Researcher: The target is a conserved domain protein from Aquificota: MKVKVSVDQDLCTACALCYDELPEVYEDRGDGIAKVKDDVGGDGAVIEGEIAERAAEISEECPSGALVTEIIEE

The starting binder is an antibody Fv: VH: QVQLVQSGAEVVKPGASVKVSCKASGYTFTNYLFHWVRQAPGQGLEWIGSIVYQTGYTNYAQKFQGRATLTVDTSISTAYMELSRLRSDDTAVYYCTRASARDYAYMEVWGKGTTVTVSS VL: DIVMTQTPLSLSVTPGQPASISCKSSQSLLRRSGKNVLSWYLQKPGQSPQSLIYKASDRYSGVPDRFSGSGSGTDFTLKISRVEAEDVGVYYCGQGRKMPFTFGSGTKVEIK

This is the structural model for those sequences.
Amino acid sequence: MKVKVSVDQDLCTACALCYDELPEVYEDRGDGIAKVKDDVGGDGAVIEGEIAERAAEISEECPSGALVTEIIEE
Amino acid sequence: QVQLVQSGAEVVKPGASVKVSCKASGYTFTNYLFHWVRQAPGQGLEWIGSIVYQTGYTNYAQKFQGRATLTVDTSISTAYMELSRLRSDDTAVYYCTRASARDYAYMEVWGKGTTVTVSS
Amino acid sequence: DIVMTQTPLSLSVTPGQPASISCKSSQSLLRRSGKNVLSWYLQKPGQSPQSLIYKASDRYSGVPDRFSGSGSGTDFTLKISRVEAEDVGVYYCGQGRKMPFTFGSGTKVEIK
């Protein structure tokens, strides 16, 4: 499974859910707002495998809709 | 200092709708998520849903999906909860509560509640 | 939905004595960061709920240090080291780990 991940930082409410649950992909940009980690490829990065499945699940739980995931390969 | 001021008590008939307001003051009303929670007489707390003030993005408990509507009016710093097709078991005190600034999952500030009585 | 089970349903406590309330969740409330998304609330007679504890153990500003929260995962405890008359009311635990957010049924604390 391949997933393209991004964060709409204008929508993010700094709830910490994503980087609490999936620190391999997401991090606090410094003020609580989430970002995709630079070493994963940053905004629009393509990730795969179990981590990609977790990112898709977590994006559905985001209370503000800020976590954007696009399944590009199942 | 954050305060949440709710609208007054309502007595309504079965089948009608009610709209409860929650006015926030004492801070910049942005990037906050508000929850609505109700408490039937002599009963515990039940989460209805949440709304992101800045964007109007909503989440609802499945039980209330299609009956509850959460909205915001940013021009007057006010959040609203509307509940339709009321029945006697919707009689409750309805609270608005603000999430923590850095984690929506922790309800920090509570309004005083709005009593809604559904009476035939 | 995550079911929250509180015990006991009521307590009658002599002033100055300790009280302990248990809250158990049907699923873990622990995020991978180590954060337990569990809160405690007190509803005094005739009042709205007030927030006491977040992250299972962190007190909100102004909450007396006689209130302490502990536990992790699925098992949580609120302790009041010395119950005072103003502590009377119904205590609720609530989880914010997963929507819909859910609460325990409450524990009524009374002075005898």
């Amino acid at each position: 499974m391949k997933v393209k991940v991004s964060v709409d930082q204008d929508l993010c409410t700094a709830c910490a859910l994503c980087y609490d649950e999936l620190p391999e992909v997401y991090e606090d940009r410094g003020d609580g707002i989430a970002k995709v980690k630079d070493d994963v490829g940053g905004d629009g990065a393509v990730i795969e495998g179990e981590i990609a499945e977790r990112a898709a699940e977590i994006s559905e739980e985001c209370p503000s809709g800020a976590l954007v995931t696009e399944i590009i390969e199942e | 200092q954050v305060q949440l001021v709710q609208s007054g008590a309502e007595v309504v008939k079965p089948g009608a709708s009610v709209k409860v307001s929650c006015k926030a003051s004492g801070y910049t009303f942005t990037n906050y998520l508000f929850h609505w929670v109700r408490q039937a007489p002599g009963q515990g707390l039940e989460w209805i849903g949440s709304i992101v003030y800045q964007t109007g993005y909503t989440n609802y408990a499945q039980k209330f999906q299609g009956r509850a509507t959460l909205t915001v009016d940013t021009s007057i710093s006010t959040a609203y909860m509307e509940l339709s097709r009321l029945r006697s078991d919707d009689t409750a005190v309805y609270y608005c509560t603000r999430a923590s600034a850095r984690d929506y999952a922790y309800m920090e500030v509570w309004g005083k509640g709005t009593t809604v009585t559904v009476s035939s | 939905d995550i079911v929250m089970t509180q015990t006991p349903l009521s307590l009658s406590v002599t002033p100055g004595q300790p009280a302990s309330i248990s809250c158990k969740s049907s699923q873990s409330l622990l995020r991978r960061s180590g954060k337990n998304v569990l809160s405690w609330y007190l509803q005094k007679p005739g009042q709205s709920p007030q927030s006491l504890i977040y992250k299972a153990s962190d007190r909100y500003s102004g909450v007396p240090d006689r209130f302490s929260g502990s536990g992790s995962g699925t098992d949580f405890t609120l302790k009041i080291s010395r119950v005072e008359a103003e502590d009377v009311g119904v205590y609720y635990c609530g989880q914010g780990r997963k929507m819909p957010f859910t609460f325990g049924s409450g524990t009524k604390v009374e002075i005898k």

What site does it face?

Modeller: An acidic helical stretch carrying Leu17, Asp20 and Glu21, beside loops around Thr13 and Pro63. Binder residues are marked HC or LC for heavy or light chain, numbered sequentially along each; unmarked residues are the target's. Every structure and outcome here is computed, not measured.

Researcher: LC Arg31 touches Leu17 and Glu21 and forms a salt bridge with Asp20. Would binding suffer with LC R31W?

Modeller: No, it is predicted to hold steady. Tryptophan lies against Ala16, Leu17 and Asp20, perhaps offsetting the lost salt bridge with packing. Only improvements carry forward, so the starting design remains the baseline.

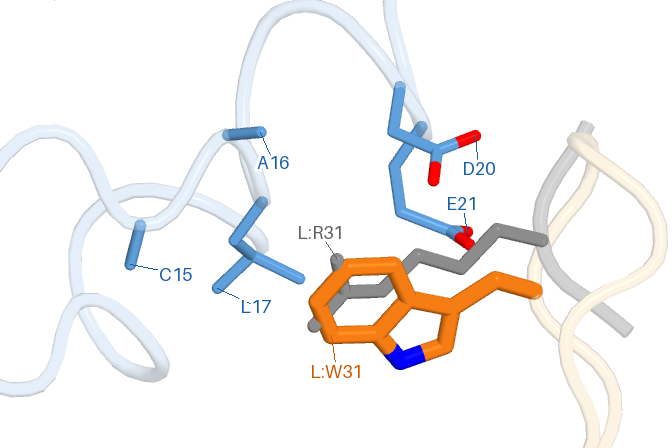
LC R31W near Ala16, Leu17, Asp20 and Glu21, with the old side chain gray, the new orange and target residues blue. In every panel, a dashed line is a polar contact in that particular model; the discussion ignores those that don't recur across predictions.

Researcher: HC Asn59 hydrogen-bonds to Pro63's backbone, and HC Tyr104 touches Cys15 and Pro63. Is HC N59A/Y104P with LC R31G likely to hurt?

Modeller: Yes, predicted binding falls sharply, and no reliable pose emerges. All three mutations remove contacting side chains, so none can be singled out.

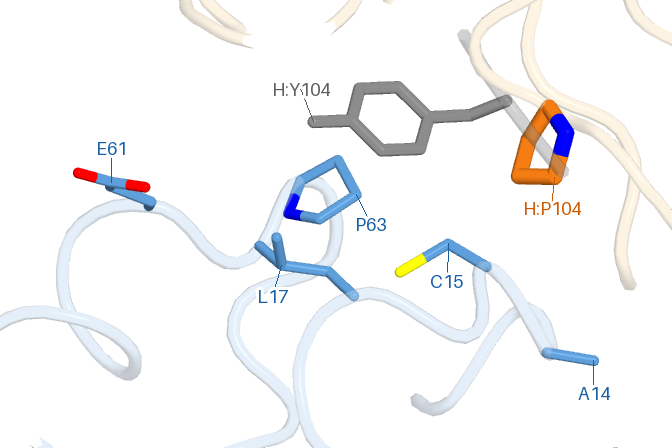
HC Y104P laid onto the baseline pose, near Cys15, Leu17 and Pro63.

Researcher: LC Arg32 contacts Glu21 and pairs with Glu24, while LC Lys98 grazes Glu61. Does LC R32K/K98Y make the binder stickier?

Modeller: No, less sticky in the prediction. Its placement is uncertain, so contacts cannot explain why.

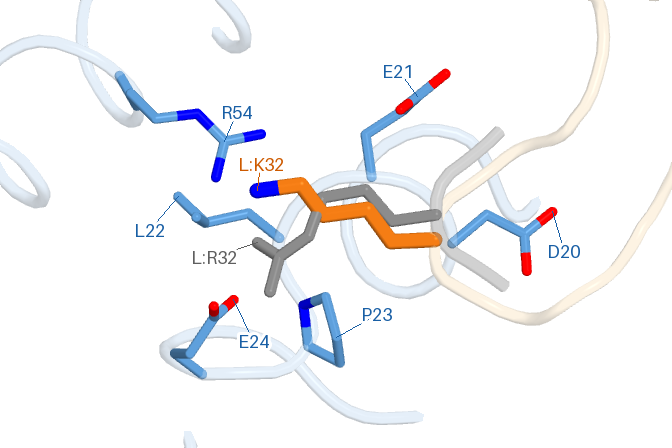
LC R32K near Asp20, Glu21 and Glu24.

Researcher: HC Tyr57 covers Pro63, Ser64 and Gly65, and HC Tyr104 also meets Pro63. Would HC Y57L/Y104I be a step backward?

Modeller: Yes, computed binding worsens greatly, with no dependable pose. This loop may prefer flat rings, which stack well against proline, to branched side chains.

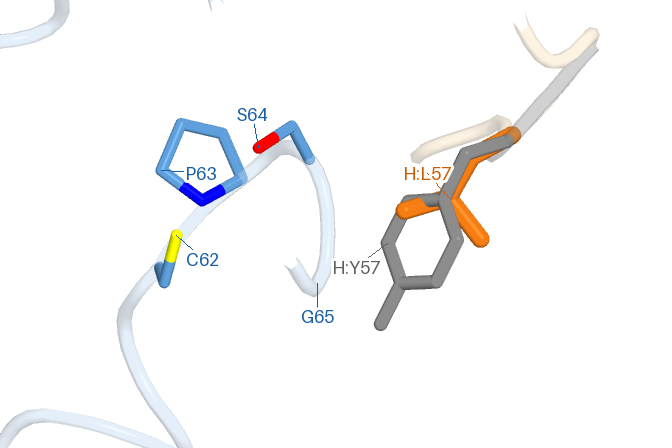
HC Y57L near Pro63, Ser64 and Gly65.

Researcher: HC Thr55 touches Leu11, and HC Asn59 holds Pro63's backbone. Would binding suffer with HC T55Q/N59G?

Modeller: Yes, it is expected to suffer. The pose is unresolved, though losing the asparagine's hydrogen bond could contribute.

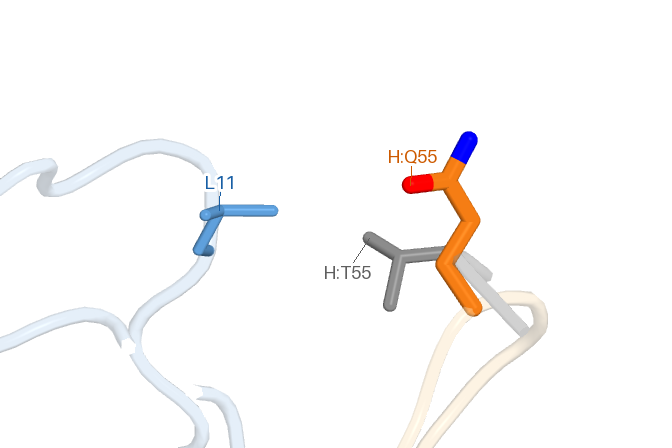
HC T55Q near Leu11.

Researcher: LC Met99 rests on Pro63, and LC Arg32 pairs with Glu24. Is LC R32F/M99K likely to hurt?

Modeller: No, it is predicted to help, and this mutant becomes the baseline. The binder shifts: LC Phe32 lies against Arg54, Glu57 and Ile58, while LC Lys99 only brushes Glu60 and Glu61. LC Arg31 gains a salt bridge with Glu61. Ring packing on that helix plausibly helps, but the mutations' effects cannot be separated.

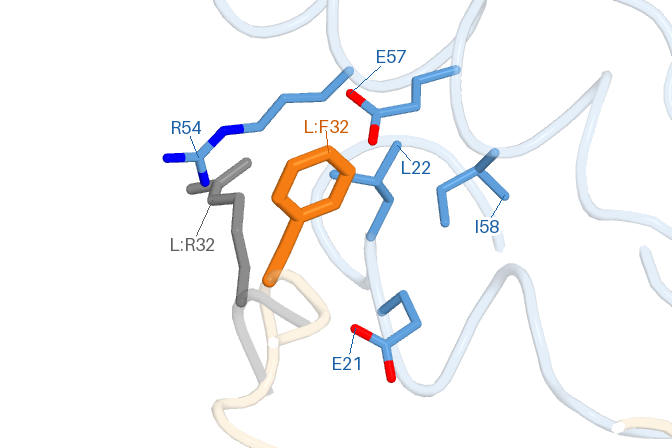
LC R32F near Arg54, Glu57 and Ile58, with the old binder laid onto the new pose.

Researcher: HC Val52 skims Thr13, Pro63 and Ser64; HC Arg102 touches Ala16 and pairs with Asp20. Does HC V52N/R102E with LC F32W make it stickier?

Modeller: No, it is modelled as less sticky. HC Asn52 bonds to Pro63's backbone, but HC Glu102 makes no lasting contact and LC Trp32 misses Ile58. Reversing a charge that paired with Asp20 probably contributes.

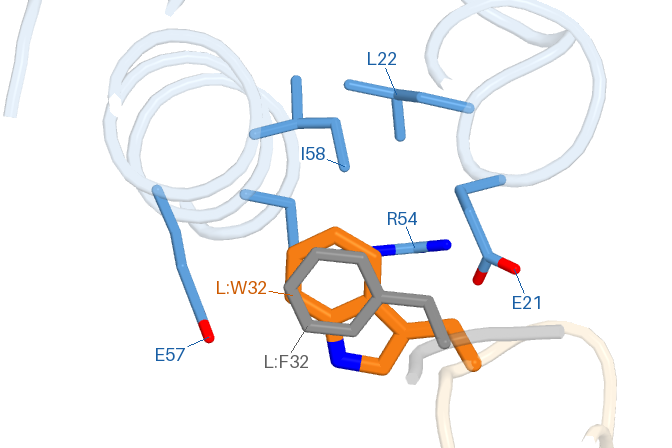
LC F32W near Arg54, Glu57 and Ile58.

Researcher: HC Ala105 has no consistent contact. Would HC A105Y be a step backward?

Modeller: Yes, predicted binding worsens. Tyrosine reaches Leu17 and bonds to Glu61's backbone, but LC Phe32 and LC Arg97 lose Glu57, and HC Arg102 leaves Ala16. Those losses may outweigh the gain.

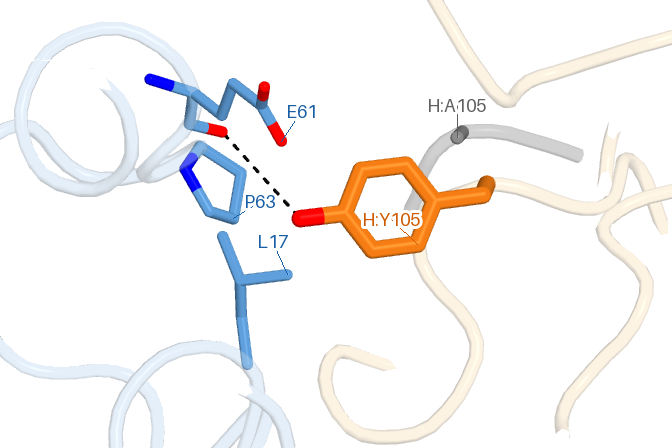
HC A105Y near Leu17, Glu61 and Pro63.

Researcher: HC Leu33 touches Pro63, HC Thr58 has no stable partner, and LC Arg31 meets Leu17, Glu21 and Glu61. Would binding suffer with HC L33Y/T58P plus LC R31W?

Modeller: No, computed binding improves, making this the baseline. HC Tyr33 keeps Pro63 and hydrogen-bonds to Thr13, while HC Pro58 stays out of steady contact. LC Trp31 spans Leu17, Glu21, Ile58 and Glu61, and LC Lys35 gains a salt bridge with Glu21. Both new aromatic side chains may fill the interface better.

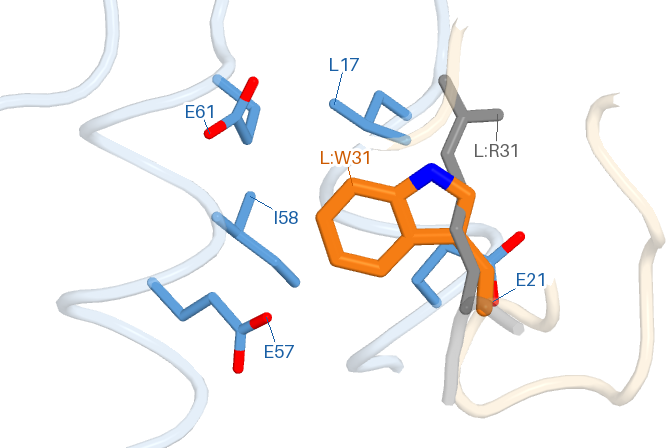
LC R31W near Leu17, Glu21, Ile58 and Glu61.

Researcher: LC Arg97 forms a salt bridge with Glu57. Is LC R97K likely to hurt?

Modeller: Yes, the prediction is weaker binding. Lysine scarcely reaches Glu57 or Glu61. The charge is unchanged, so arginine's longer reach and forked tip probably matter.

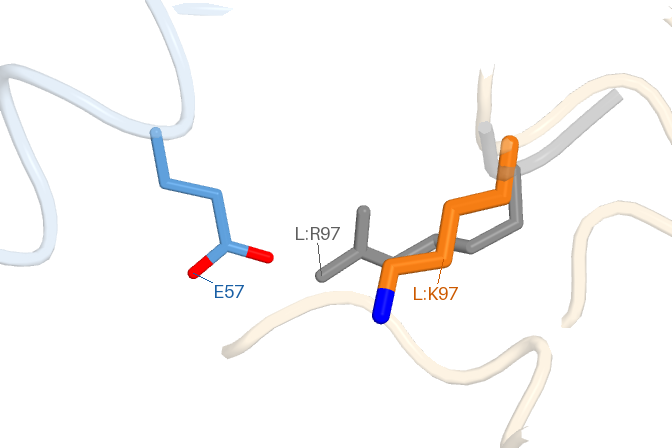
LC R97K near Glu57.

Researcher: LC Ser33 hydrogen-bonds to Glu21 through both backbone and side chain. Does LC S33K/R97K make the binder stickier?

Modeller: No, far less sticky, as modelled. The pose moves, LC Lys33 finds no steady partner, and LC Lys97 merely grazes Glu21. LC Trp31 loses Ile58 and Glu61, and HC Arg102 loses Asp20. The drop exceeds that of LC R97K alone, suggesting the small serine fits where lysine cannot.

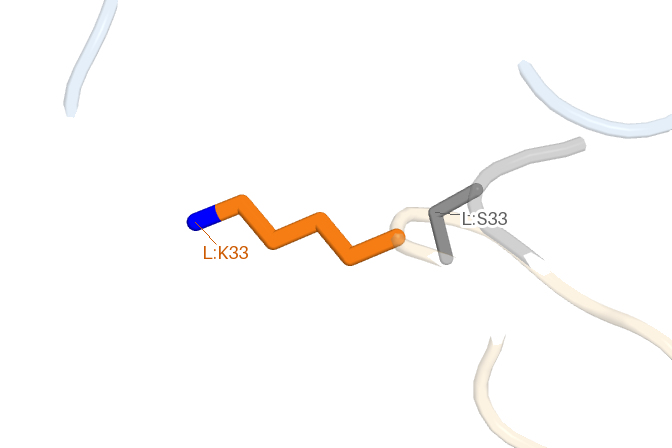
LC S33K, with the old binder laid onto the new pose and no target residue near enough to draw.

Researcher: LC Phe32 contacts Glu21, Arg54, Glu57 and Ile58, LC Ser33 holds Glu21, and LC Lys98 touches Glu61. Would LC F32D/S33L/K98Y be a step backward?

Modeller: Yes, a large one in predicted binding, with no trustworthy pose. Adding an acid and removing a base probably suits this acidic surface poorly, and leucine lacks serine's hydroxyl.

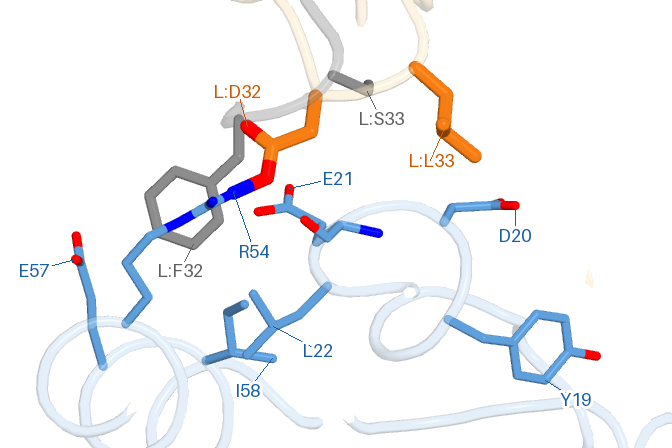
LC F32D/S33L near Glu21, Arg54, Glu57 and Ile58.

Researcher: HC Val52 touches Ser64, while LC Phe32 and LC Arg97 both meet Glu57. Would binding suffer with HC V52M plus LC F32Y/R97L?

Modeller: Yes, it is expected to suffer badly. The binder cannot be placed reliably, but leucine cannot form the Glu57 salt bridge, which is one plausible cause.

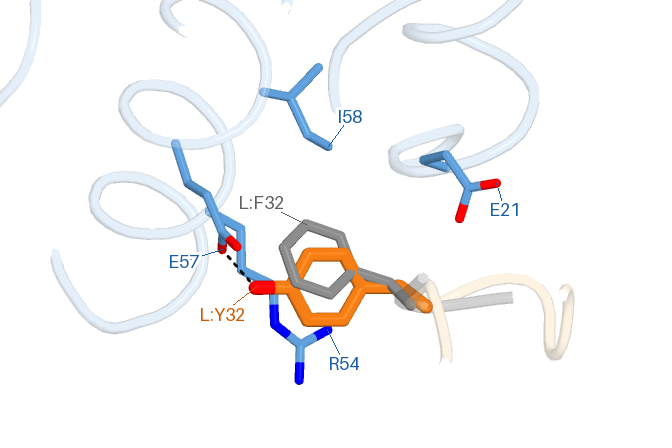
LC F32Y near Glu21, Arg54, Glu57 and Ile58.

Researcher: HC Ala105 still lacks a steady contact. Is HC A105Y likely to hurt on this baseline?

Modeller: No, here it is predicted to help, and it joins the baseline. Tyrosine again meets Leu17 and Glu61's backbone, but now LC Arg97 keeps its salt bridge. LC Trp31 picks up Glu57 as LC Phe32 releases it, and LC Lys99 trades Glu60's backbone for Cys62's. The changed surroundings apparently accommodate the ring at less cost.

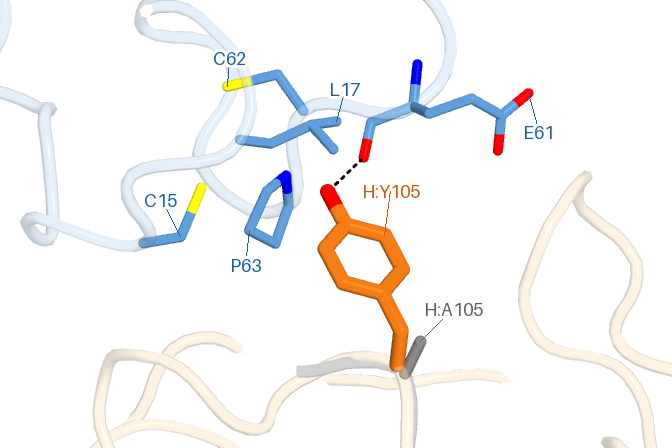
HC A105Y near Leu17, Glu61, Cys62 and Pro63.

Researcher: LC Trp31 now touches Leu17, Glu21, Glu57, Ile58 and Glu61. Does LC W31R make the binder stickier?

Modeller: No, it is computed to be much less sticky. Arginine pairs with Glu61 but misses Glu57 and Ile58, and LC Lys35 loses Glu21. Tryptophan made little difference initially, so its value probably depends on spanning both helices in the shifted pose.

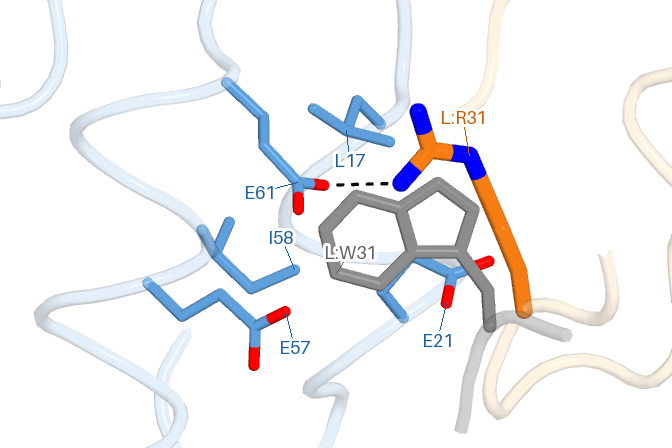
LC W31R near Leu17, Glu21, Ile58 and Glu61.

Researcher: HC Tyr33 contacts Thr13 and Pro63; HC Ala101 skims Thr13, Ala14 and Cys15. Would HC Y33H/A101L be a step backward?

Modeller: Yes, modelled binding worsens. HC Leu101 settles against Thr13 and Ala14, but HC His33 keeps only Pro63. Histidine may be too short to replace tyrosine's hydrogen bond.

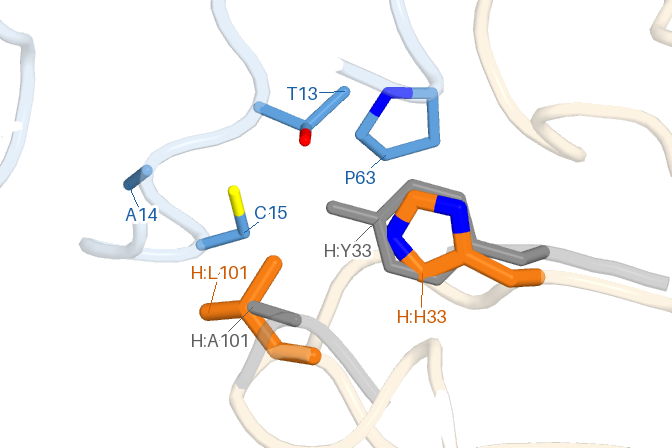
HC Y33H/A101L near Thr13, Ala14, Cys15 and Pro63.

Researcher: HC Gln54 has no regular contact, HC Tyr105 meets Leu17 and Glu61, and LC Lys99 bonds to Glu61 and Cys62. Would binding suffer with HC Q54E/Y105A plus LC K99M?

Modeller: Yes, severely in the prediction, leaving no clear pose. Removing two contacting side chains while adding negative charge probably explains it, though their shares are unknown.

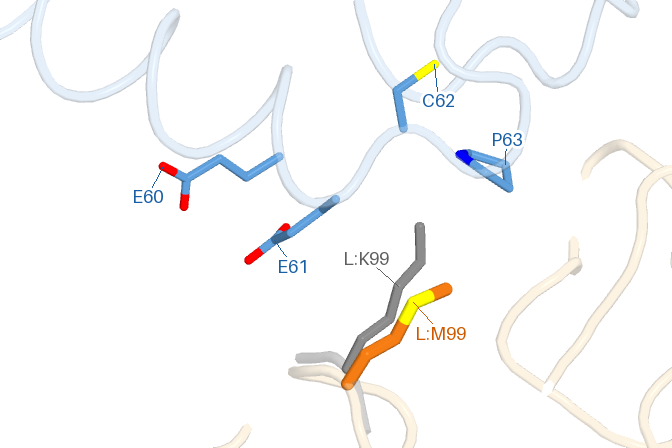
LC K99M near Glu60, Glu61, Cys62 and Pro63.

Researcher: Which design comes out best overall?

Modeller: The one carrying HC L33Y/T58P/A105Y and LC R31W/R32F/M99K. It has a confidently modelled interface and is predicted to bind far better than the start: VH: QVQLVQSGAEVVKPGASVKVSCKASGYTFTNYYFHWVRQAPGQGLEWIGSIVYQTGYPNYAQKFQGRATLTVDTSISTAYMELSRLRSDDTAVYYCTRASARDYYYMEVWGKGTTVTVSS VL: DIVMTQTPLSLSVTPGQPASISCKSSQSLLWFSGKNVLSWYLQKPGQSPQSLIYKASDRYSGVPDRFSGSGSGTDFTLKISRVEAEDVGVYYCGQGRKKPFTFGSGTKVEIK

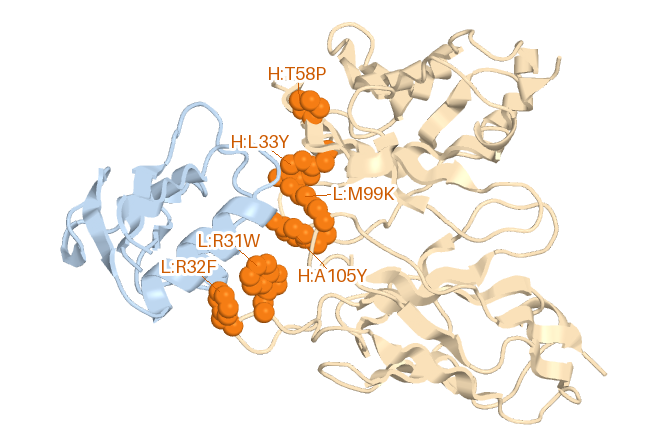
The final complex, with the target pale blue, the binder pale orange and side chains changed from the start as orange spheres.

Researcher: What does this target want from a binder?

Modeller: The predictions favor aromatic packing bordered by positive charge. LC Trp31 and LC Phe32 cover the helical surface around Glu21 and Ile58, with HC Tyr105 on Leu17. Single mutations support LC Trp31 and HC Tyr105, but only with suitable neighbours. On the loops, HC Tyr33, HC Tyr57 and HC Tyr104 cover Thr13 and Pro63 through Gly65, and HC Asn59 supplies a hydrogen bond, though evidence for these comes from combined mutations.

For the acids, the predictions favor arginine at LC 97 facing Glu57, HC Arg102 facing Asp20, and LC Lys35 and the small, polar LC Ser33 on Glu21, with LC Lys98 and LC Lys99 beside Glu61. They argue against adding acids, replacing the interface rings with smaller side chains, or assuming lysine can stand in for arginine.